# Nanobody variants against a Rhodobacterales arginine transporter

The target was an arginine transporter from Rhodobacterales, or possibly one domain of it. Its binding site was largely helical, with a contribution from loops.

Target sequence: MRFPLIAATAALILTTAVAAEAGPVSRACLASDSKARSYALCRCLQQVANQTLDRSDQRLAAKIFRKPQMAQDIKMSDSRSHEVFWTKYKSFGATASRSCS

Starting nanobody (VHH) sequence: QVQLQESGGGLVQPGGSLRLSCAASGFTFSNFWMSWVRQAPGEGREWVSSISWSGGSTYYADSVKGRFTIARDNVKNTLYLLMDSLKSDDTAVYYCARFLLPGIDESWGQGTQVTVSS

Co-folded model of the target and the binder:
Amino acid sequence: MRFPLIAATAALILTTAVAAEAGPVSRACLASDSKARSYALCRCLQQVANQTLDRSDQRLAAKIFRKPQMAQDIKMSDSRSHEVFWTKYKSFGATASRSCS
Amino acid sequence: QVQLQESGGGLVQPGGSLRLSCAASGFTFSNFWMSWVRQAPGEGREWVSSISWSGGSTYYADSVKGRFTIARDNVKNTLYLLMDSLKSDDTAVYYCARFLLPGIDESWGQGTQVTVSS
């Protein structure tokens, strides 16, 4: 039991790090299938989103998890802002596939 | 290696029904969202439907909403598409796909042909 206090402290630090990464992508990811509850996957997606998407892009990505039709609509859109977002979203997806799967 | 194999396509009359299946292997099926996409002759691929990891959430393109039902069986590693009230516009090759992010398909099967013709 003498060493578990240090290990427990390290585990609590890891728990607070998870809470610090809570964001719109991880929340939408967890909400998309509450039965599955893939905390590790959703945390990883949020970490990649922090590297690849700004805040407004992360909110749009979160909407896509809630309504996947939006991905099709944005992909097919002639809007310049949608084209810019889609390029970033694809980069987010490529990074997530390498890092989180 | 990742394998997806679609089946259940065929020729039907308008108003008919079909059930498509997609057998999955070579990956942890329950870790991925699954989708159906279709491609009509001379067209790009069109998203049809998606389903979350456990099947708790399902999503449909407006063009198929109310007529198609997506389902999955994580014990059998199989994805399904139940198609009712088929129209000629539904004629296409149907592919199943896996993905981590909606709209970014990572792998596809060989496809199964659905033809709706009178």

All structures and binding outcomes were predicted by computation, and none was measured. Numbering runs sequentially along each chain and follows no antibody scheme. Each step edited the binder and was compared with the parent sequence, the best design up to that point.

1. P102Y replaced a CDR3 proline that lay against target I64, F65 and P68 and formed a backbone hydrogen bond to target Y89. Predicted binding was reduced, and the edit was dropped. Tyrosine kept those contacts, but binder L101 lost target Y89, and binder L100 traded target L41 for S97. The larger ring may have displaced the adjoining loop residues.

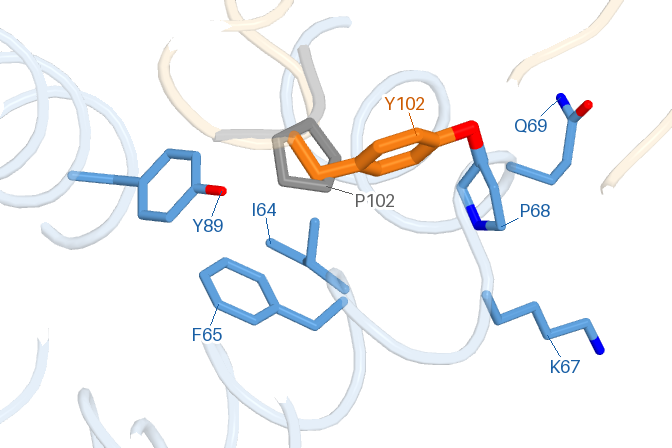
P102Y is shown near target I64, F65, P68 and Y89, with the old side chain gray, the new one orange and target residues blue. The close-ups each come from a single predicted structure, whose polar contacts are dashed; only those that persist from model to model count as bonds in the text.

2. G103A added a methyl group to a CDR3 glycine that only grazed target A71, K75 and W86. The variant was predicted to bind more weakly and was set aside. Alanine rested against target A71 and W86, while binder L100 lost target L41 and binder L101 lost target Y89. The loop may depend on glycine's small size or backbone freedom.

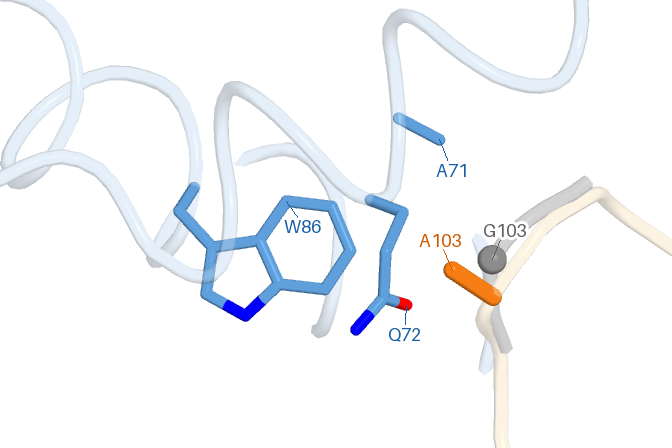
G103A is shown with target A71, Q72 and W86.

3. W33K and S52R changed a CDR1 tryptophan touching target S32 and P68 and a CDR2 serine hydrogen-bonded to target D33. Predicted binding was reduced, so the parent sequence stayed. The complex could not be modelled reliably, leaving no contacts to show which positive side chain was responsible.

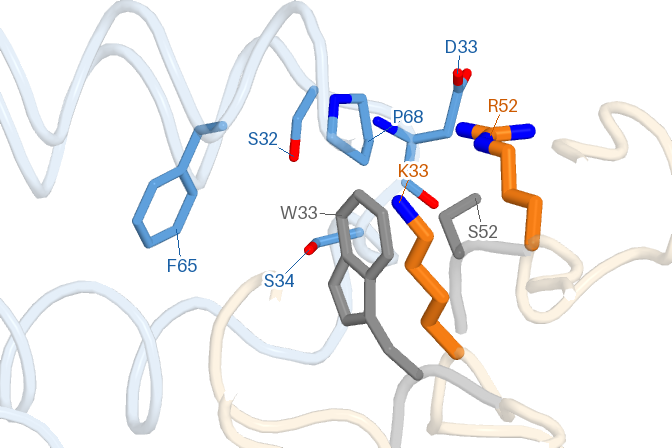
W33K and S52R are shown with target S32, D33, F65 and P68.

4. S54G and S57T altered CDR2, where S54 hydrogen-bonded to target D33 through both side chain and backbone, and S57 to the backbone of target S32. Predicted binding was essentially unchanged, and neither edit was kept. G54 retained only its backbone bond, T57 kept its bond and packed against target S32, and binder L100 lost target L41. A new backbone bond from binder G56 to target D33 may have offset the missing hydroxyl.

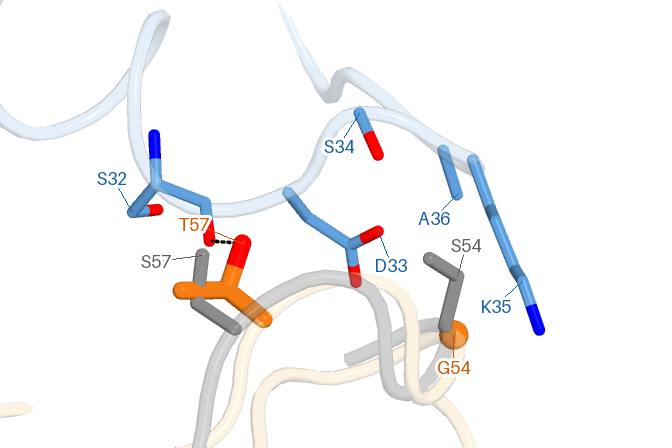
S54G and S57T appear beside target S32, D33, S34 and K35.

5. Y59F removed the hydroxyl from a CDR2 tyrosine resting on target P68, and P102W enlarged the proline beside target I64, F65 and P68. The pair was predicted to bind more weakly and was discarded. No dependable placement emerged, although step 1 suggests that a bulky ring at binder position 102 contributed.

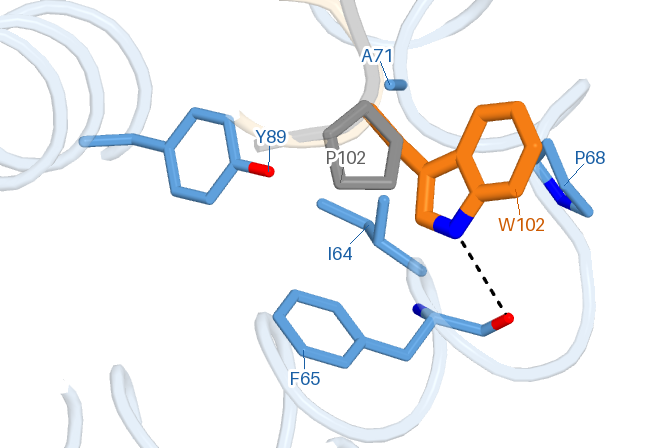
P102W is shown with target I64, F65, P68 and Y89.

6. S54I replaced a serine bonded to target D33, and G103R replaced the glycine near target A71, K75 and W86. With predicted binding reduced, the parent sequence remained. I54 touched target D33 and K35, while R103 reached target A71 and hydrogen-bonded to Q72. However, binder W47, L100 and E106 lost contacts with target Q69, L41 and S97, respectively. As in step 2, replacing the glycine may have disturbed CDR3.

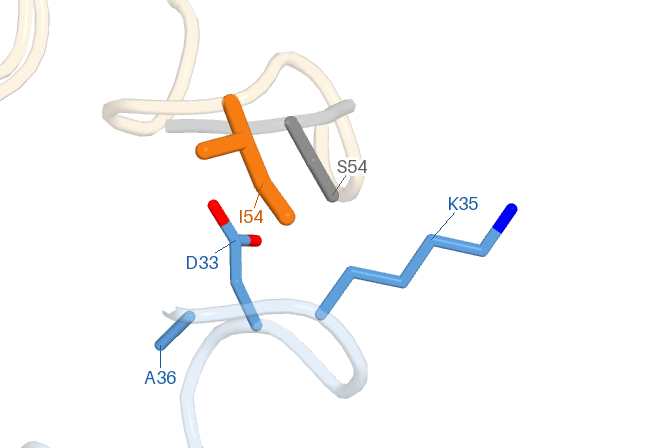
S54I appears beside target D33, K35 and A36.

7. S57R and G103R put arginines in place of the serine bonded to the backbone of target S32 and the glycine near target A71. Predicted binding was reduced, and both were dropped. The modelled complex was too uncertain to interpret, though the result matched the earlier variants lacking binder G103.

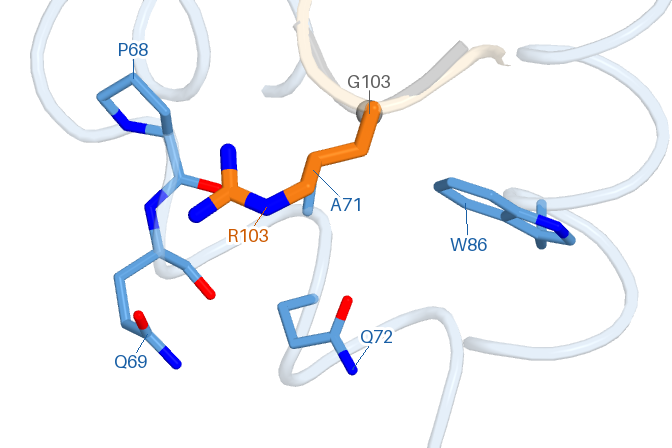
G103R is shown with target P68, A71, Q72 and W86.

8. L101V shortened a CDR3 leucine lying among target L45, F65, Y89, F92 and G93. The variant was predicted to bind more tightly and became the parent sequence. Valine kept target Y89, F92 and G93. Binder G56 and S57 gained hydrogen bonds to target S34, and binder I104 reached target G93, although binder P102 lost target P68. A compact, still hydrophobic side chain may have let the surrounding loops settle more favorably.

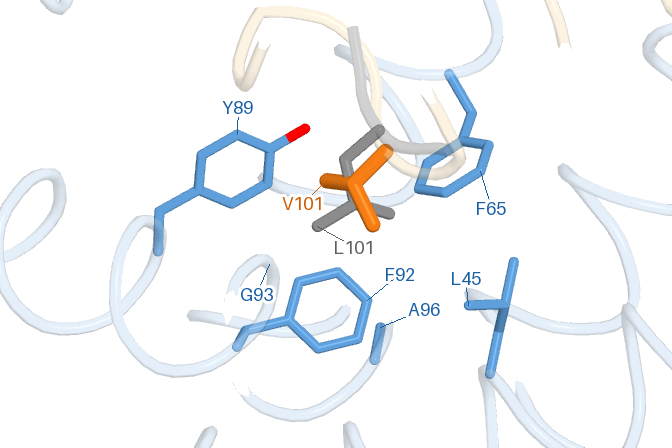
L101V is shown among target L45, F65, Y89, F92 and G93.

9. Y59N replaced the tyrosine on target P68, and P102D replaced the proline that now touched target F65 and bonded to Y89. Predicted binding was greatly reduced, and the pair was rejected. No reliable structure was obtained. Placing a carboxylate against a nonpolar surface was plausibly costly, but the loss of the tyrosine ring could also have mattered.

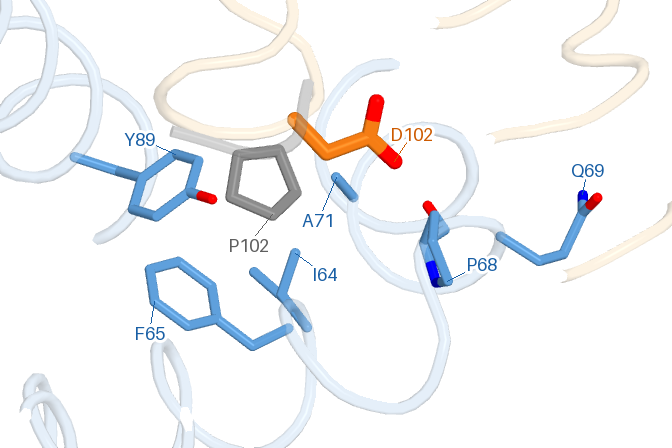
P102D appears with target I64, F65, P68 and Y89.

10. L100I changed a CDR3 leucine touching target L41, C100 and S101, while V101W enlarged the valine on target Y89, F92 and G93. This design was predicted to bind more weakly and was not retained. I100 shifted to target G93, A96 and S97, and W101 reached as far as target V25, A28 and A61. Meanwhile, binder W33, S52 and W53 lost contacts with target S32 or D33. The broader packing of tryptophan may have come at the expense of the hold on that loop.

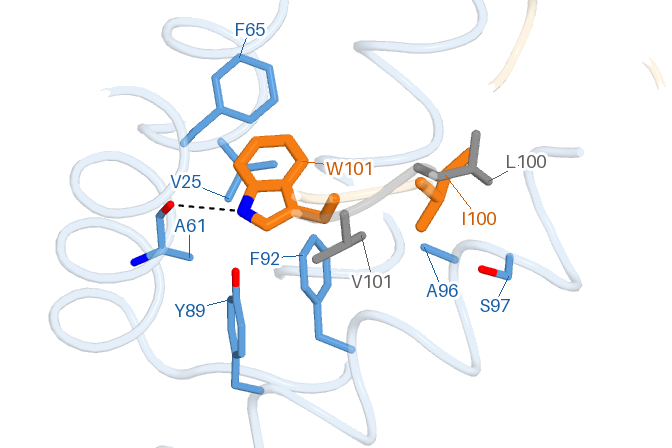
V101W and L100I are shown with target V25, A61, F65, F92 and A96.

11. S57D replaced the serine bonded to the backbone of target S32 and S34, and Y59L replaced the tyrosine on target P68. Predicted binding was reduced, leaving the parent sequence in place. L59 still touched target P68, and D57 bonded to the backbone of target D33 and S34. Its negative charge lay close to that of target D33, making repulsion a likely contributor.

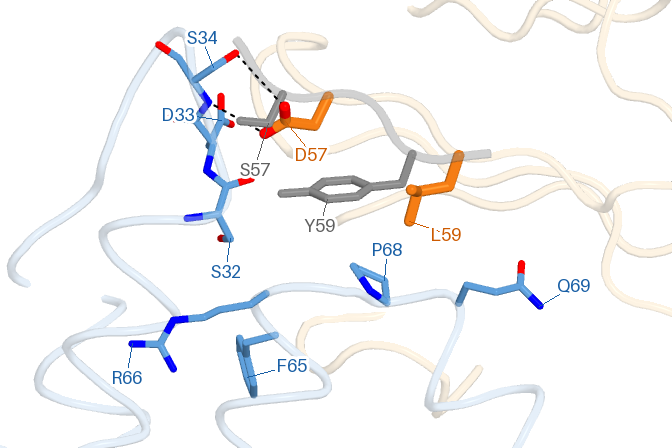
S57D and Y59L appear beside target S32, D33, S34 and P68.

12. W53Y changed a CDR2 tryptophan that touched target C29, D33 and L41, and D105Y changed a CDR3 aspartate with no lasting target contact. Predicted binding was improved, and both edits were carried forward. Y53 lay against target D33 and S38, while Y105 also lacked a steady partner. The contacts did not explain the gain or assign it to either edit.

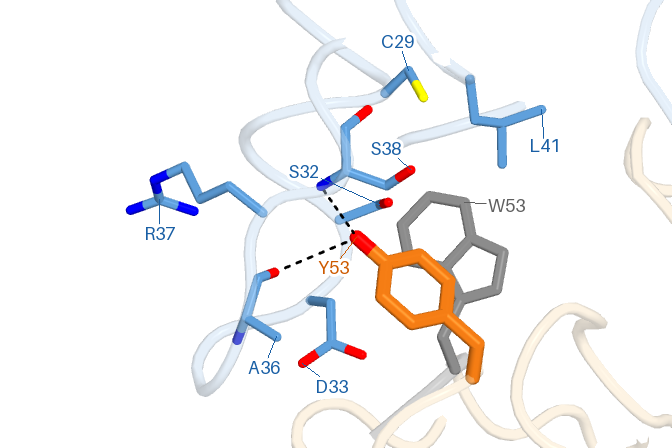
W53Y is shown with target C29, D33, S38 and L41.

13. F99A trimmed a CDR3 phenylalanine without a consistent target contact, and E106L replaced a CDR3 glutamate hydrogen-bonded to target S97. The pair was predicted to bind more tightly and entered the parent sequence. L106 packed against target S97 without that bond. Binder W33 gained target F65 and P68, and binder S52 bonded to the backbone of target S32, though some contacts elsewhere lapsed. The benefit may have been indirect, through a reshaped CDR3.

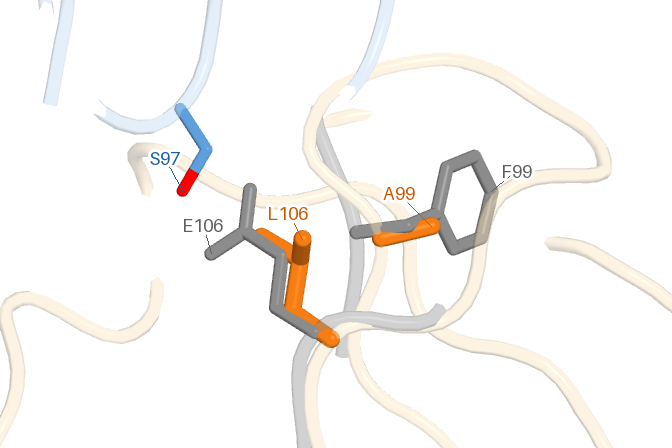
E106L and F99A are shown with target S97.

14. Y53H replaced the tyrosine now touching target C29, D33 and L41, and S54Y replaced a serine that bonded to target D33 and touched K35. Predicted binding stayed about the same, and the parent sequence was kept. H53 lost the tyrosine's packing, while Y54 lay against target K35 and A36. The binder backbone from position 53 through 56 bonded to target D33, which may have compensated for the lost side-chain contacts.

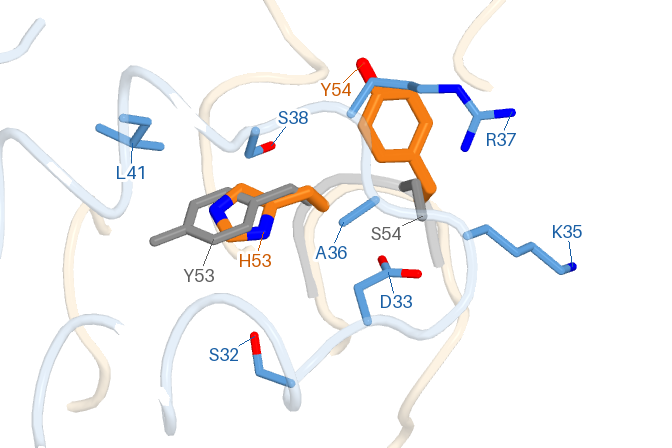
Y53H and S54Y appear with target D33, K35, A36 and L41.

15. W33D replaced the tryptophan on target S32, F65 and P68, and Y59W enlarged the tyrosine on target P68. The variant was predicted to bind more weakly and was dropped. W59 touched target S32 and P68, but D33 found no steady partner. Binder S52, Y53 and L100 also lost contacts with target S32, L41 and L45, respectively. A charge near the nonpolar surface of target F65 and P68 may have been unfavorable.

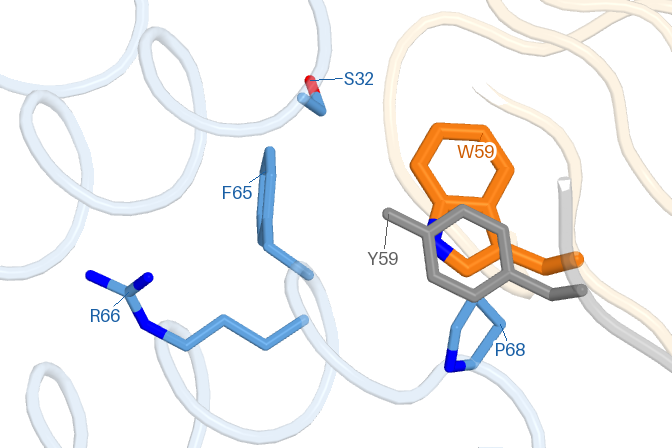
Y59W is shown with target S32, F65, R66 and P68.

16. S57Y replaced the serine bonded to the backbone of target S32, and L100I changed the leucine now touching target L41, L45, A96 and S101. Predicted binding was reduced, and neither edit was kept. Y57 bonded to the backbone of target A31 and packed against A31 and S32. I100 moved to target G93, A96 and S97, as in step 10. Branching close to the backbone may have limited its reach toward the target leucines, although this edit was never tested alone.

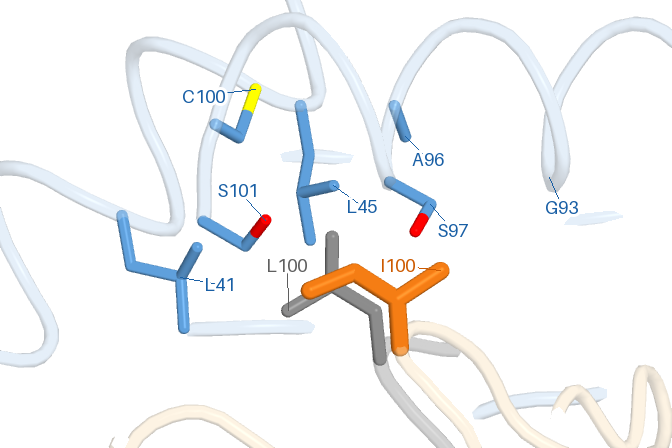
L100I appears among target L41, L45, G93, A96 and S97.

17. W33I and Y53T removed aromatic rings, the first touching target S32, F65 and P68 and the second target C29, D33 and L41. There was no clear change in predicted binding, so the parent sequence stood. I33 made no persistent contact, T53 hydrogen-bonded to target D33 through side chain and backbone, and binder L100 regained target C100. Either the rings were dispensable or the new contacts balanced their loss.

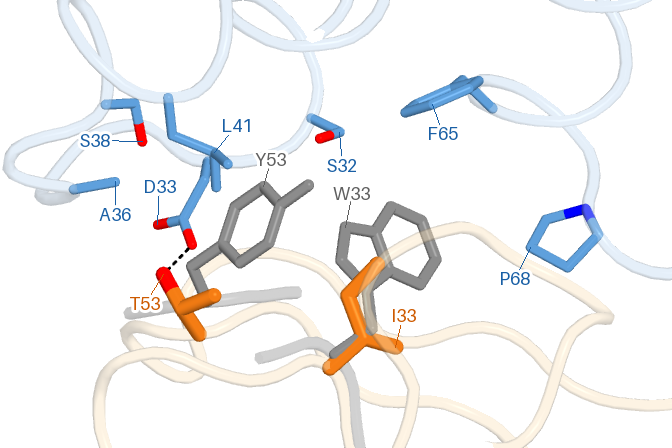
Y53T and W33I are shown with target S32, D33, L41, F65 and P68.

18. L100M replaced the leucine on target L41, L45, A96 and S101, and I104A shortened a CDR3 isoleucine on target W86, Y89, K90 and G93. Predicted binding was improved, and both edits were retained. M100 touched target L45, A96, S97 and S101, A104 kept only target Y89, and binder L106 gained target A94. Flexible methionine and smaller alanine may together have eased the fit of CDR3 against the helices.

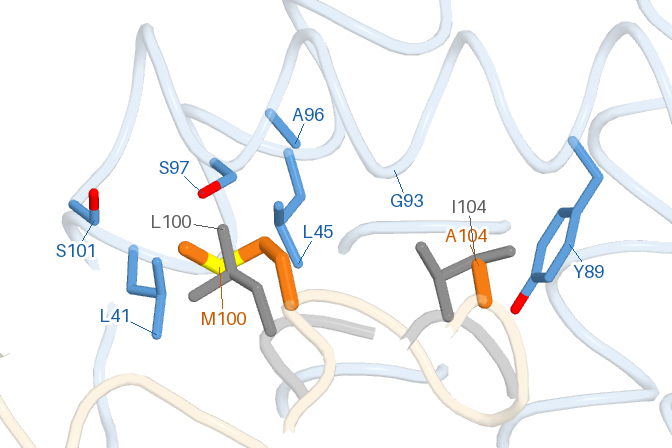
L100M and I104A appear with target L45, Y89, A96, S97 and S101.

The design from step 18 ranked best overall and was predicted to bind far more tightly than the start. It carried W53Y, F99A, L100M, L101V, I104A, D105Y and E106L, and its interface was modelled with confidence.

Final sequence: QVQLQESGGGLVQPGGSLRLSCAASGFTFSNFWMSWVRQAPGEGREWVSSISYSGGSTYYADSVKGRFTIARDNVKNTLYLLMDSLKSDDTAVYYCARAMVPGAYLSWGQGTQVTVSS

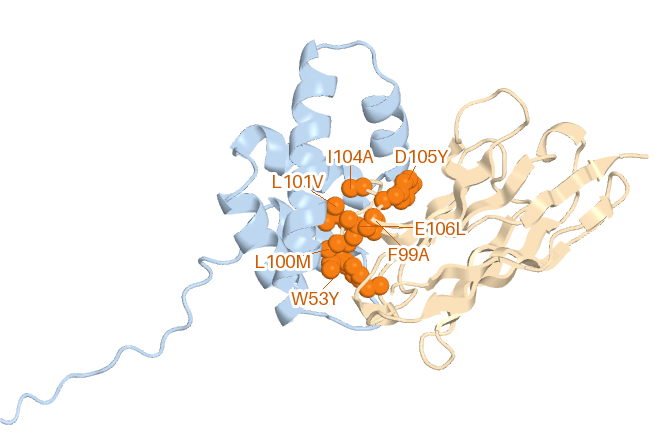
The whole final complex is shown with the target pale blue, the binder pale orange and side chains that differ from the start as orange spheres.

The predictions favored a compact, hydrophobic CDR3 against the target's helices. Binder M100 lay on target L45 and A96, binder V101 among target L45, F65, Y89 and F92, and binder P102 on target I64, F65 and P68, with a backbone bond to Y89. Single edits supported valine over leucine at 101, proline over tyrosine at 102 and glycine over alanine at 103. Methionine at 100, alanine at 99 and 104, leucine at 106 and tyrosine at 53 and 105 were favored only as members of pairs.

On the polar side of the site, the predictions favored CDR2 hydrogen bonds to target S32 and D33, supplied by binder S52, S54 and S57. Small hydroxyl side chains suited this region, although binder positions 53 and 54 tolerated several replacements, probably because their backbone could also bond. Binder W33, Y59 and framework W47 covered target P68, with W47 also holding target Q69 and Q72, though W33 could be replaced in one pairing.

The changes to avoid, on these predictions, were bulk or charge at binder position 102 and replacement of G103. Paired edits also argued, less directly, against isoleucine at 100, tryptophan at 101, replacement of Y59 and charged side chains at 33, 52 or 57. Additional contacts at an edited residue did not reliably improve predicted binding, and the fit of the neighboring loops appeared to matter as well.